Designing a minibinder against a LUD domain protein

The target is a LUD domain-containing protein from Alphaproteobacteria. Its site combines an exposed strand edge with neighboring helices and loops.

Target sequence: MSDARAAIFAAIRAANGPEGDAAGIAAEAQALLEGIDARRPGFTGQSNLDRFIEKATSERVTATVAQVQSLSDVPGAVTAYLEAKSLPRRVAMQPRAVLAGLGWDGFKIHHSPEANEPVAVSIADLAVAETGSVVFRSAADAPVLMNFLPLHHLVVVETGKIRRHLEDVFAEFGADQATQPRNLSIVTGTSGTADIEAKNVRGAHGPRFMHLILVG

Starting binder, 70 residues: MEWRYDEDGIKVEAEQIGDKWLLTVTKEANGEAYTVTMLFKGDEEEALRHAASVVRAFKEKRFPFPFEPL

The two are predicted to dock like this:
């Protein structure tokens, strides 16, 4: 157990509970949070796309990547992945118009994923280069459970939607006050955990594999 | 491994599950809740860094906002 963790944890708890030195404890907690940001790894001089691929395919994250030129190429990339894994062309699909309008001839598509769904296809709203993460907002056409139930999660990422840092995602989704999402899901590599409300789904541990289809 | 944080309507819940972290940061305002959920493989320092980033975003009103109408 690191001393730094214990100190951070104590500082966070002190900010919640006033004691005789509450002002000093609060200042200490704030300084600790700011110091954590100062240790953030830099990647100045590397493009967002190159950093995203590096992080997403790293041993820590273990996603796989395919690159295609346009959205119309996505069904072929999905087919190639399924064939390489000896999986049938049957997928749970995020019910987004942008996906539905692509050429899915020969696919069996549904929109109601179950625990341990074999394959799901989604399109990310944004991605984060710093971490290799994909970002989904909650919406009627983007159900949150799609991100956690499948064993193979195939995520379409438009390369123009790769942002540098996590904070850029917050600024972008916060800019439209009328349509702010109630939930943001940020998934790095395999999404292995049901949320609290899905914890009663027997056997649901999230995906074992994430495959990123980069477009553009 | 898990830890919690609760200040000014901002709640952080972090739990290590196997080799992954589930981080949930919630801001409550006017009877509504806004949540950022992060799932990632990483160490404790990375989890704390992500938590700090989300907490800062809520405190700086970058997301969710507005908490104060014009």
């Amino acid at each position: 157990m690191s001393d730094a963790r214990a100190a951070i944890f104590a500082a966070i708890r002190a900010a919640n509970g006033p004691e005789g030195d509450a002002a000093g404890i609060a200042a200490e907690a704030q300084a600790l949070l700011e110091g954590i940001d100062a240790r953030r790894p830099g990647f100045t001089g590397q493009s967002n796309l190159d950093r995203f691929i590096e992080k997403a395919t790293s041993e820590r994250v273990t996603a796989t990547v395919a690159q295609v030129q346009s959205l119309s190429d996505v069904p072929g990339a999905v087919t190639a992945y399924l064939e390489a894994k000896s999986l049938p062309r049957r997928v749970a699909m995020q019910p987004r118009a942008v996906l539905a309008g692509l050429g899915w001839d020969g696919f069996k598509i549904h929109h109601s994923p179950e625990a341990n769904e074999p394959v799901a296809v989604s399109i990310a709203d944004l991605a984060v280069a710093e971490t290799g993460s994909v970002v989904f907002r909650s919406a009627a056409d983007a159900p949150v459970l799609m991100n956690f139930l499948p064993l193979h999660h195939l995520v379409v990422v438009e390369t123009g939607k790769i942002r540098r840092h996590l904070e850029d995602v917050f600024a972008e989704f916060g800019a439209d006050q009328a349509t702010q999402p109630r939930n943001l899901s940020i998934v790095t590599g395999t999404s292995g955990t049901a949320d609290i409300e899905a914890k009663n789904v027997r056997g649901a541990h999230g995906p074992r594999f994430m495959h990123l289809i980069l477009v553009g | 491994m898990e830890w919690r944080y609760d200040e000014d309507g901002i709640k952080v819940e972090a739990e290590q599950i196997g080799d992954k972290w589930l981080l949930t940061v919630t801001k409550e305002a006017n009877g509504e809740a806004y949540t950022v959920t992060m799932l990632f493989k990483g160490d404790e320092e990375e989890a704390l860094r992500h938590a700090a980033s989300v907490v800062r975003a809520f405190k700086e009103k970058r997301f969710p906002f507005p908490f104060e109408p014009l």

All structures here are computed, and every verdict on binding is a prediction from a modeled interface, not a measurement.

Initially, binder residues 35, 37 and 39 pair backbones with target residues 182 to 188, while the binder's helix lies against target Ile8, Ile36 and Phe170. Swaps always refer to the binder, and each mutant is built on and compared with the incumbent, the best design so far.

Q: Would ordering Met1→Leu/Tyr5→Ile/Glu45→Pro/Val54→Asn give me a better binder?

A: No, a worse one is predicted. The binder repositions, and Ile5 meets target Phe9 instead of Ile12. Pro45 forfeits a salt bridge to target Arg39, and polar Asn54 only grazes target Phe170, where valine nestled. Lost charge pairing and hydrophobic contact may both contribute.

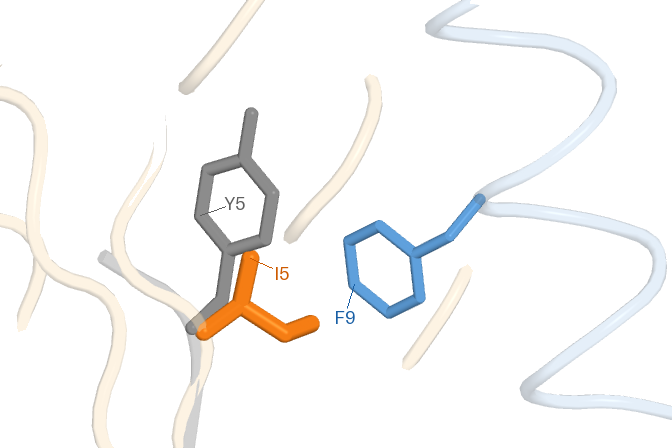
Tyr5→Ile near target Phe9, with the old side chain gray, the new one orange and the target blue. These views use one predicted model apiece and draw its polar contacts as dashes; the description keeps to bonds found in a majority of the models.

Q: Gain, loss or no change from Asp6→Met/Phe40→Tyr/Glu44→Gln/Lys59→Gln?

A: A predicted loss. No reliable binding arrangement emerges, so the new contacts are unknown. Glu44 had paired with target Arg5 and Phe40 had rested against target Thr188; neutralizing one or adding a hydroxyl to the other could be costly.

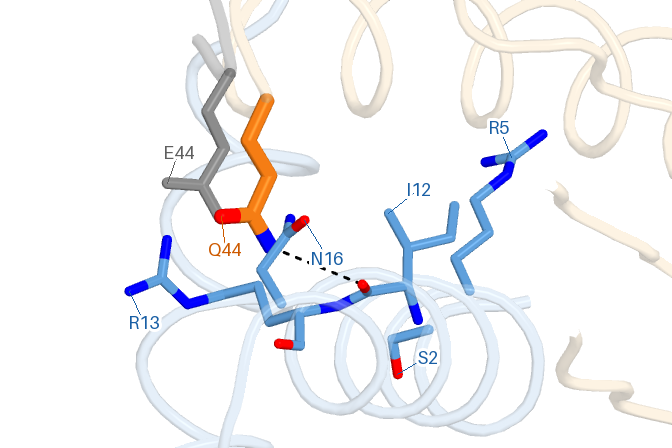
Glu44→Gln with target Arg5, Ile12 and Arg13.

Q: Does Tyr5→Leu/Val36→Ile/Lys41→Gln/Val54→Ile push affinity up or down?

A: Neither direction, the prediction suggests, so the incumbent stays. Both isoleucines keep the valines' contacts with target Phe170, as suits conservative hydrophobic swaps. Leu5 adds target Phe9 and Arg13 to Ile12, and Gln41 hydrogen-bonds to target Arg60's backbone, without evident net benefit.

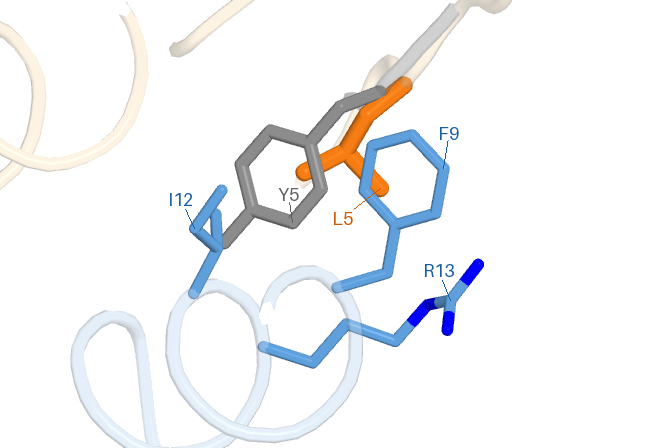
Tyr5→Leu with target Phe9, Ile12 and Arg13.

Q: Is the Glu2→Met/Val36→Ser/Lys41→Pro/Val54→Ala variant a gain or a loss?

A: Seemingly a loss, by prediction. The complex cannot be modeled with confidence. Shrinking both valines plausibly uncovers target Phe170, while proline, lacking a backbone NH, could disturb the binder's pairing strand.

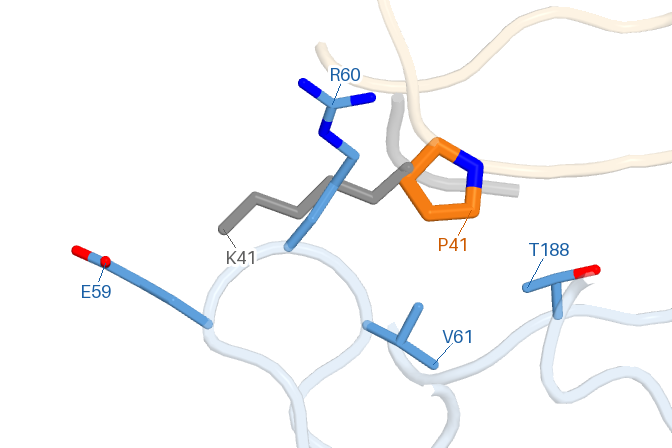
Lys41→Pro with target Glu59, Arg60 and Thr188.

Q: Does Ala33→Ser/Leu39→Val/Glu44→Asp/Glu46→Asn hurt binding?

A: Yes, it is predicted to. Val39 preserves the strand pairing and contact with target Phe148, but shorter Asp44 and neutral Asn46 lose salt bridges to target Arg5 and Arg60. The binder moves, and its Trp3 and Tyr5 leave target Phe9 and Ile12.

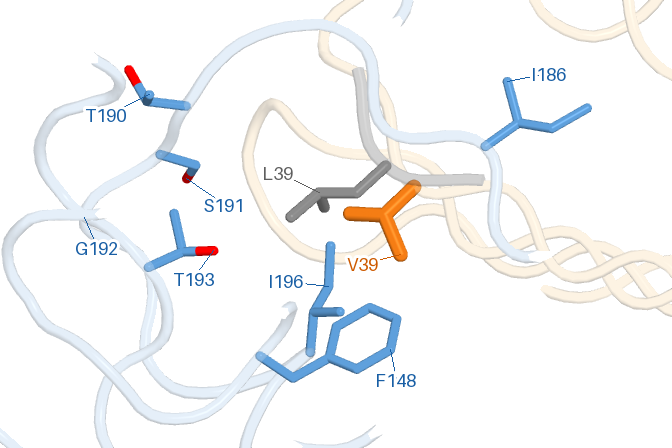
Leu39→Val with target Phe148 and Ile186.

Q: Would ordering Glu2→Asp/Glu32→Gly/His50→Gln/Ser53→Gln give me a better binder?

A: No, the expectation is a worse binder. Its placement is too uncertain to read. Glycine removes the charge that paired with target Arg182, and Gln53 replaces a serine hydrogen-bonded to target Glu167; either might matter.

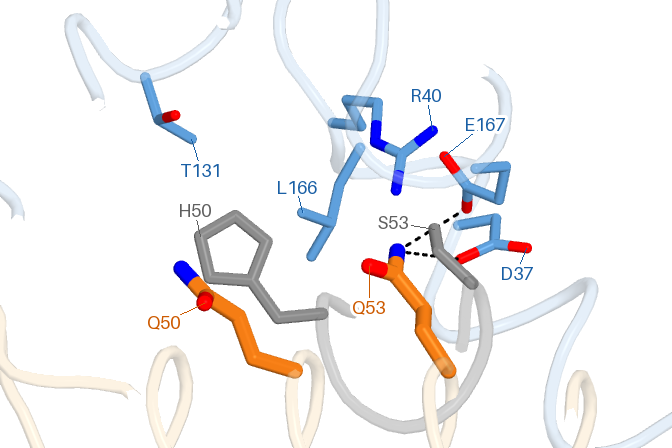
Ser53→Gln and His50→Gln with target Thr131, Leu166 and Glu167.

Q: Gain, loss or no change from Lys61→His/Arg62→Leu/Phe63→Tyr/Phe65→Tyr?

A: A predicted gain, and this mutant becomes the incumbent. The old lysine and arginine made little contact. In the adjusted complex, His61 hydrogen-bonds to target Glu167 and touches Phe170 and Ala171, while Leu62 covers target Phe170 and Phe173. Tyr63 gives up phenylalanine's hydrophobic contacts but takes over the backbone hydrogen bond to target Gln180 from position 65. Less charge beside this aromatic patch probably helps, though no swap is isolated.

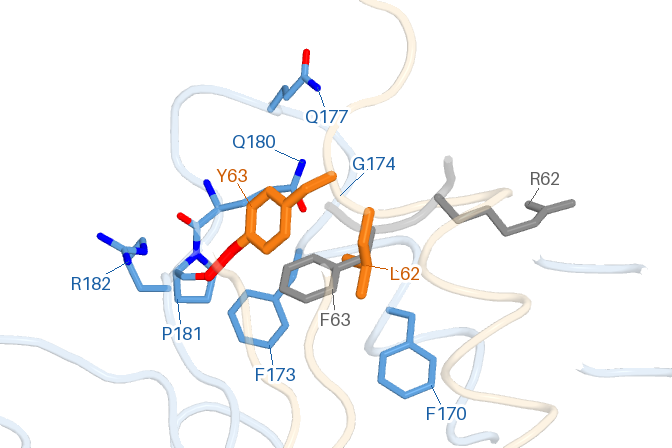
Phe63→Tyr and Arg62→Leu with target Phe170, Phe173 and Gln180.

Q: Does Ala33→Leu/Tyr34→Leu/Lys41→Met/Gly42→Ala push affinity up or down?

A: Down, as modeled. Leu34 and Met41 retain contact with target Arg182 and Arg60, respectively, but position 33 loses its backbone hydrogen bond to target Arg182. Farther away, binder Glu7 releases target Arg13 and Asn16. These scattered changes single out no cause.

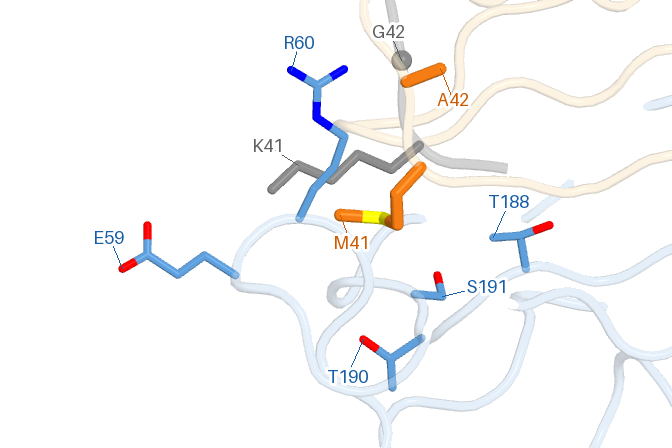
Lys41→Met and Gly42→Ala with target Glu59, Arg60 and Thr188.

Q: Is the Lys20→Asn/Glu46→Gln/Leu62→Phe/Phe67→Thr variant a gain or a loss?

A: The computation points to a loss. The binder settles differently, with no lasting contact from any swapped residue. Gone are position 20's contact with target Thr190, the salt bridge to target Arg60 and leucine's cover of target Phe170 and Phe173. Phenylalanine may fit that patch poorly despite being hydrophobic.

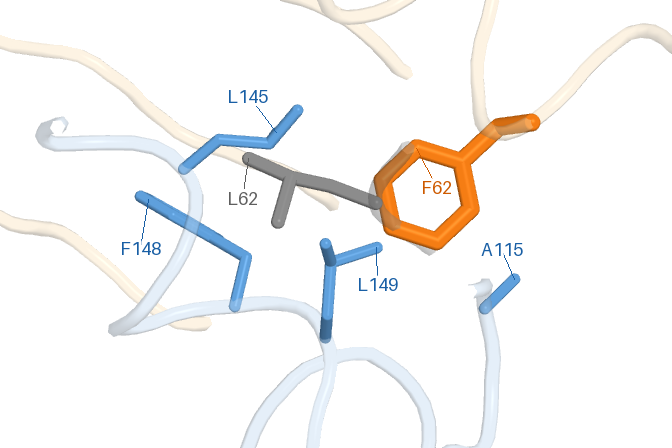
Leu62→Phe with target Leu145, Phe148 and Leu149.

Q: Does Asp8→Pro/Glu46→Asp/Arg49→Lys/Tyr65→Phe hurt binding?

A: No, predicted binding is essentially unchanged, and the incumbent stays. Asp46 still pairs with target Arg60 and Lys49 still leans on target Ile36, so these charge-preserving swaps appear tolerated. Positions 8 and 65 had little contact to lose.

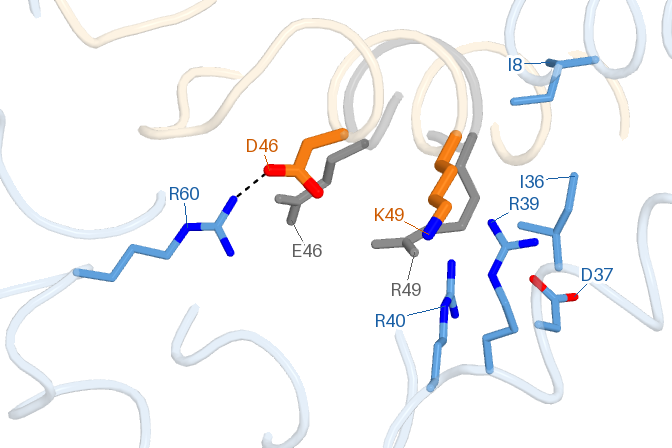
Arg49→Lys and Glu46→Asp with target Ile36, Arg40 and Arg60.

Q: Would ordering Ala33→Ser/Leu39→Val/Glu46→Gln/Lys59→Arg give me a better binder?

A: No, a roughly equivalent one is predicted, and it is not adopted. Val39 again preserves its contacts, and Gln46 replaces the salt bridge to target Arg60 with a hydrogen bond, so charge there seems optional. Ser33 and Val39 also appeared in an earlier losing mutant; their tolerance here casts suspicion on its Asp44 and Asn46, although the background differs.

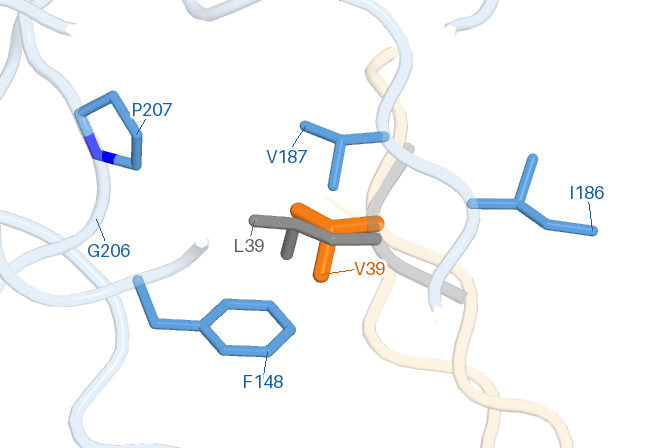
Leu39→Val with target Phe148, Ile186 and Val187.

Q: Gain, loss or no change from Thr24→Val/Ala33→Glu/Ser53→Leu/Pro66→Leu?

A: A computed gain, making this the incumbent. Val24 reaches target Phe9, where threonine had no stable contact, and Leu53 lies against target Ile36 and Glu167, where serine only brushed Phe170. Glu33 loses the backbone hydrogen bond to target Arg182, and Leu66 stays unengaged. The interface rearranges, bringing binder Trp3 and Tyr5 onto target Ile25. Replacing small hydroxyl side chains with hydrocarbon near greasy surfaces is a plausible, unisolated explanation.

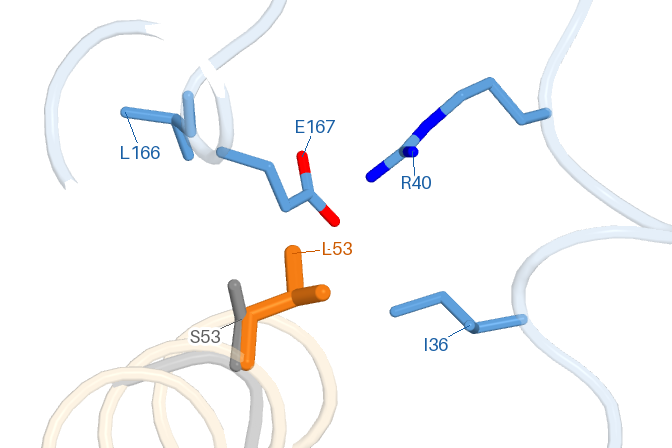
Ser53→Leu with target Ile36, Leu166 and Glu167.

Q: Does Trp3→Tyr/Glu13→Thr/Ala52→Phe/Arg56→Leu push affinity up or down?

A: Down, in the prediction. Phe52 touches more of the target than alanine did, including Ile12 and Leu32, but the arrangement changes. Tyr3 leaves target Ile25, Thr13 leaves target Phe9, and Leu56 cannot keep arginine's salt bridge to target Glu167. The bulky ring may be displacing a better overall fit.

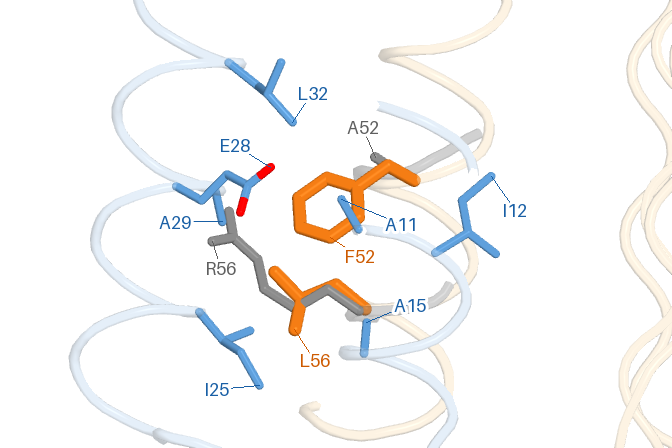
Ala52→Phe and Arg56→Leu with target Ile12, Ala29 and Leu32.

Q: Is the Trp3→Phe/Leu22→Asn/Glu33→Asp/Met38→Phe variant a gain or a loss?

A: A large loss is predicted. Polar Asn22 abandons target Ile8 and Ile12, and Phe3 trades target Ile25 for Phe9. Phe38 retains target Leu166 and Ile186, though a rigid ring may fit less easily than flexible methionine. The altered placement also brings binder Arg49 near target Arg39, a likely repulsion.

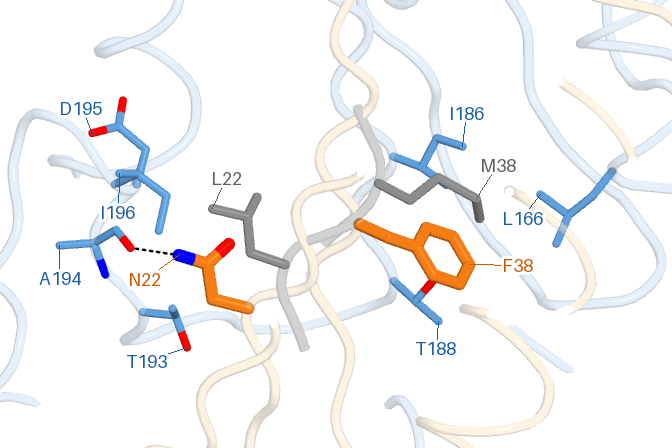
Met38→Phe and Leu22→Asn with target Leu166, Ile186 and Ile196.

Q: Does Arg4→Asn/Tyr34→Asn/Leu39→Phe/Ala57→Arg hurt binding?

A: Yes, severely, according to the model. Asn4 loses target Glu19, and Asn34 exchanges contact with target Arg182 for a hydrogen bond to Pro181's backbone. Phe39 keeps the strand pairing but loses target Phe148, while Arg57 puts a bulky charge beside target Phe170. The binder slips off target Ile25, suggesting that strand pairing alone cannot preserve the fit.

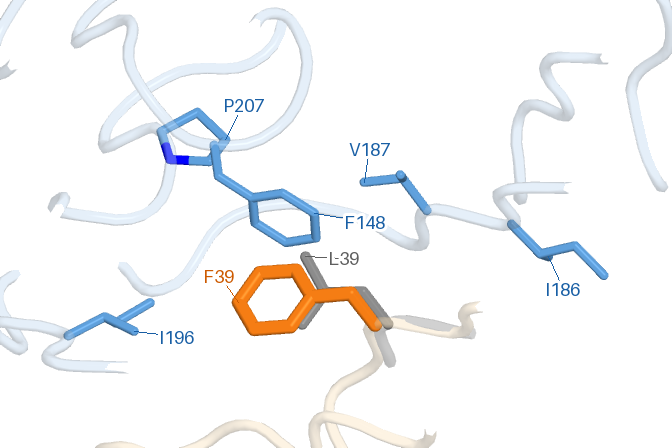
Leu39→Phe with target Phe148, Ile186 and Val187.

Q: Would ordering Arg4→Lys/Glu33→Tyr/Val36→Thr/Met38→Phe give me a better binder?

A: No, a far worse one is predicted. Lys4 loses target Glu19, and the more polar Thr36 only skims target Leu184. The binder again leaves target Ile25, and its Arg56 approaches like-charged target Arg40. Phe38 keeps its neighbors, yet appears in a second steep decline, making it a suspect without proving blame.

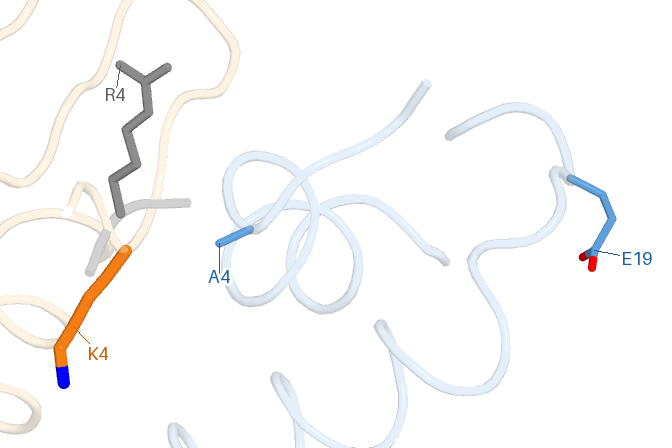
Arg4→Lys with target Ala4 and Glu19.

The best design carries Lys61→His/Arg62→Leu/Phe63→Tyr/Phe65→Tyr and Thr24→Val/Ala33→Glu/Ser53→Leu/Pro66→Leu. It has a confidently modeled interface and is predicted to bind far better than the start.

Final sequence: MEWRYDEDGIKVEAEQIGDKWLLVVTKEANGEEYTVTMLFKGDEEEALRHAALVVRAFKEHLYPYLFEPL

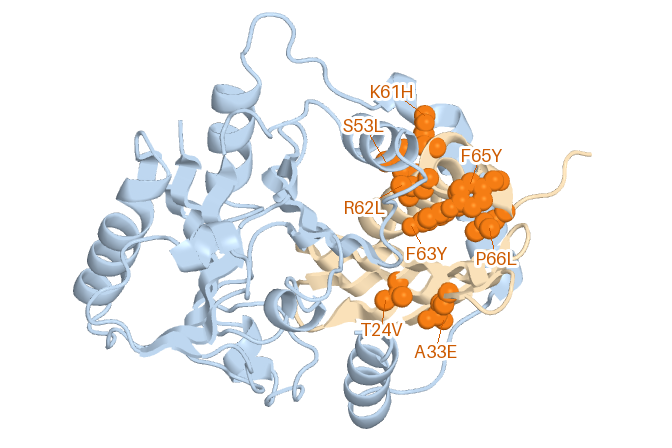
The whole final complex, with the target pale blue, the binder pale orange and side chains that differ from the start as orange spheres.

The predictions favor backbone pairing through binder positions 35, 37 and 39, with Val or Ile at 36, Met at 38 and Leu or Val at 39 covering target Leu184, Ile186 and Phe148. Around target Phe170, they favor Val or Ile at binder position 54, Ala57, His61 and Leu62. Binder Leu22, Val24 and Leu53 supply aliphatic cover for target Ile8, Ile12, Phe9 and Ile36, while binder Trp3 and Tyr5 rest on target Ile25. Polar partners complete the interface: binder Glu32 for target Arg182, Arg56 for target Glu167, and Glu, Asp or sometimes Gln at 46 for target Arg60.

Because swaps came in groups, the warnings are tentative. The predictions disfavor polar replacements at binder positions 22, 36 and 54, phenylalanine at 38, 39, 52 and 62, arginine at 57, and arrangements that bring binder arginines close to target Arg39 or Arg40.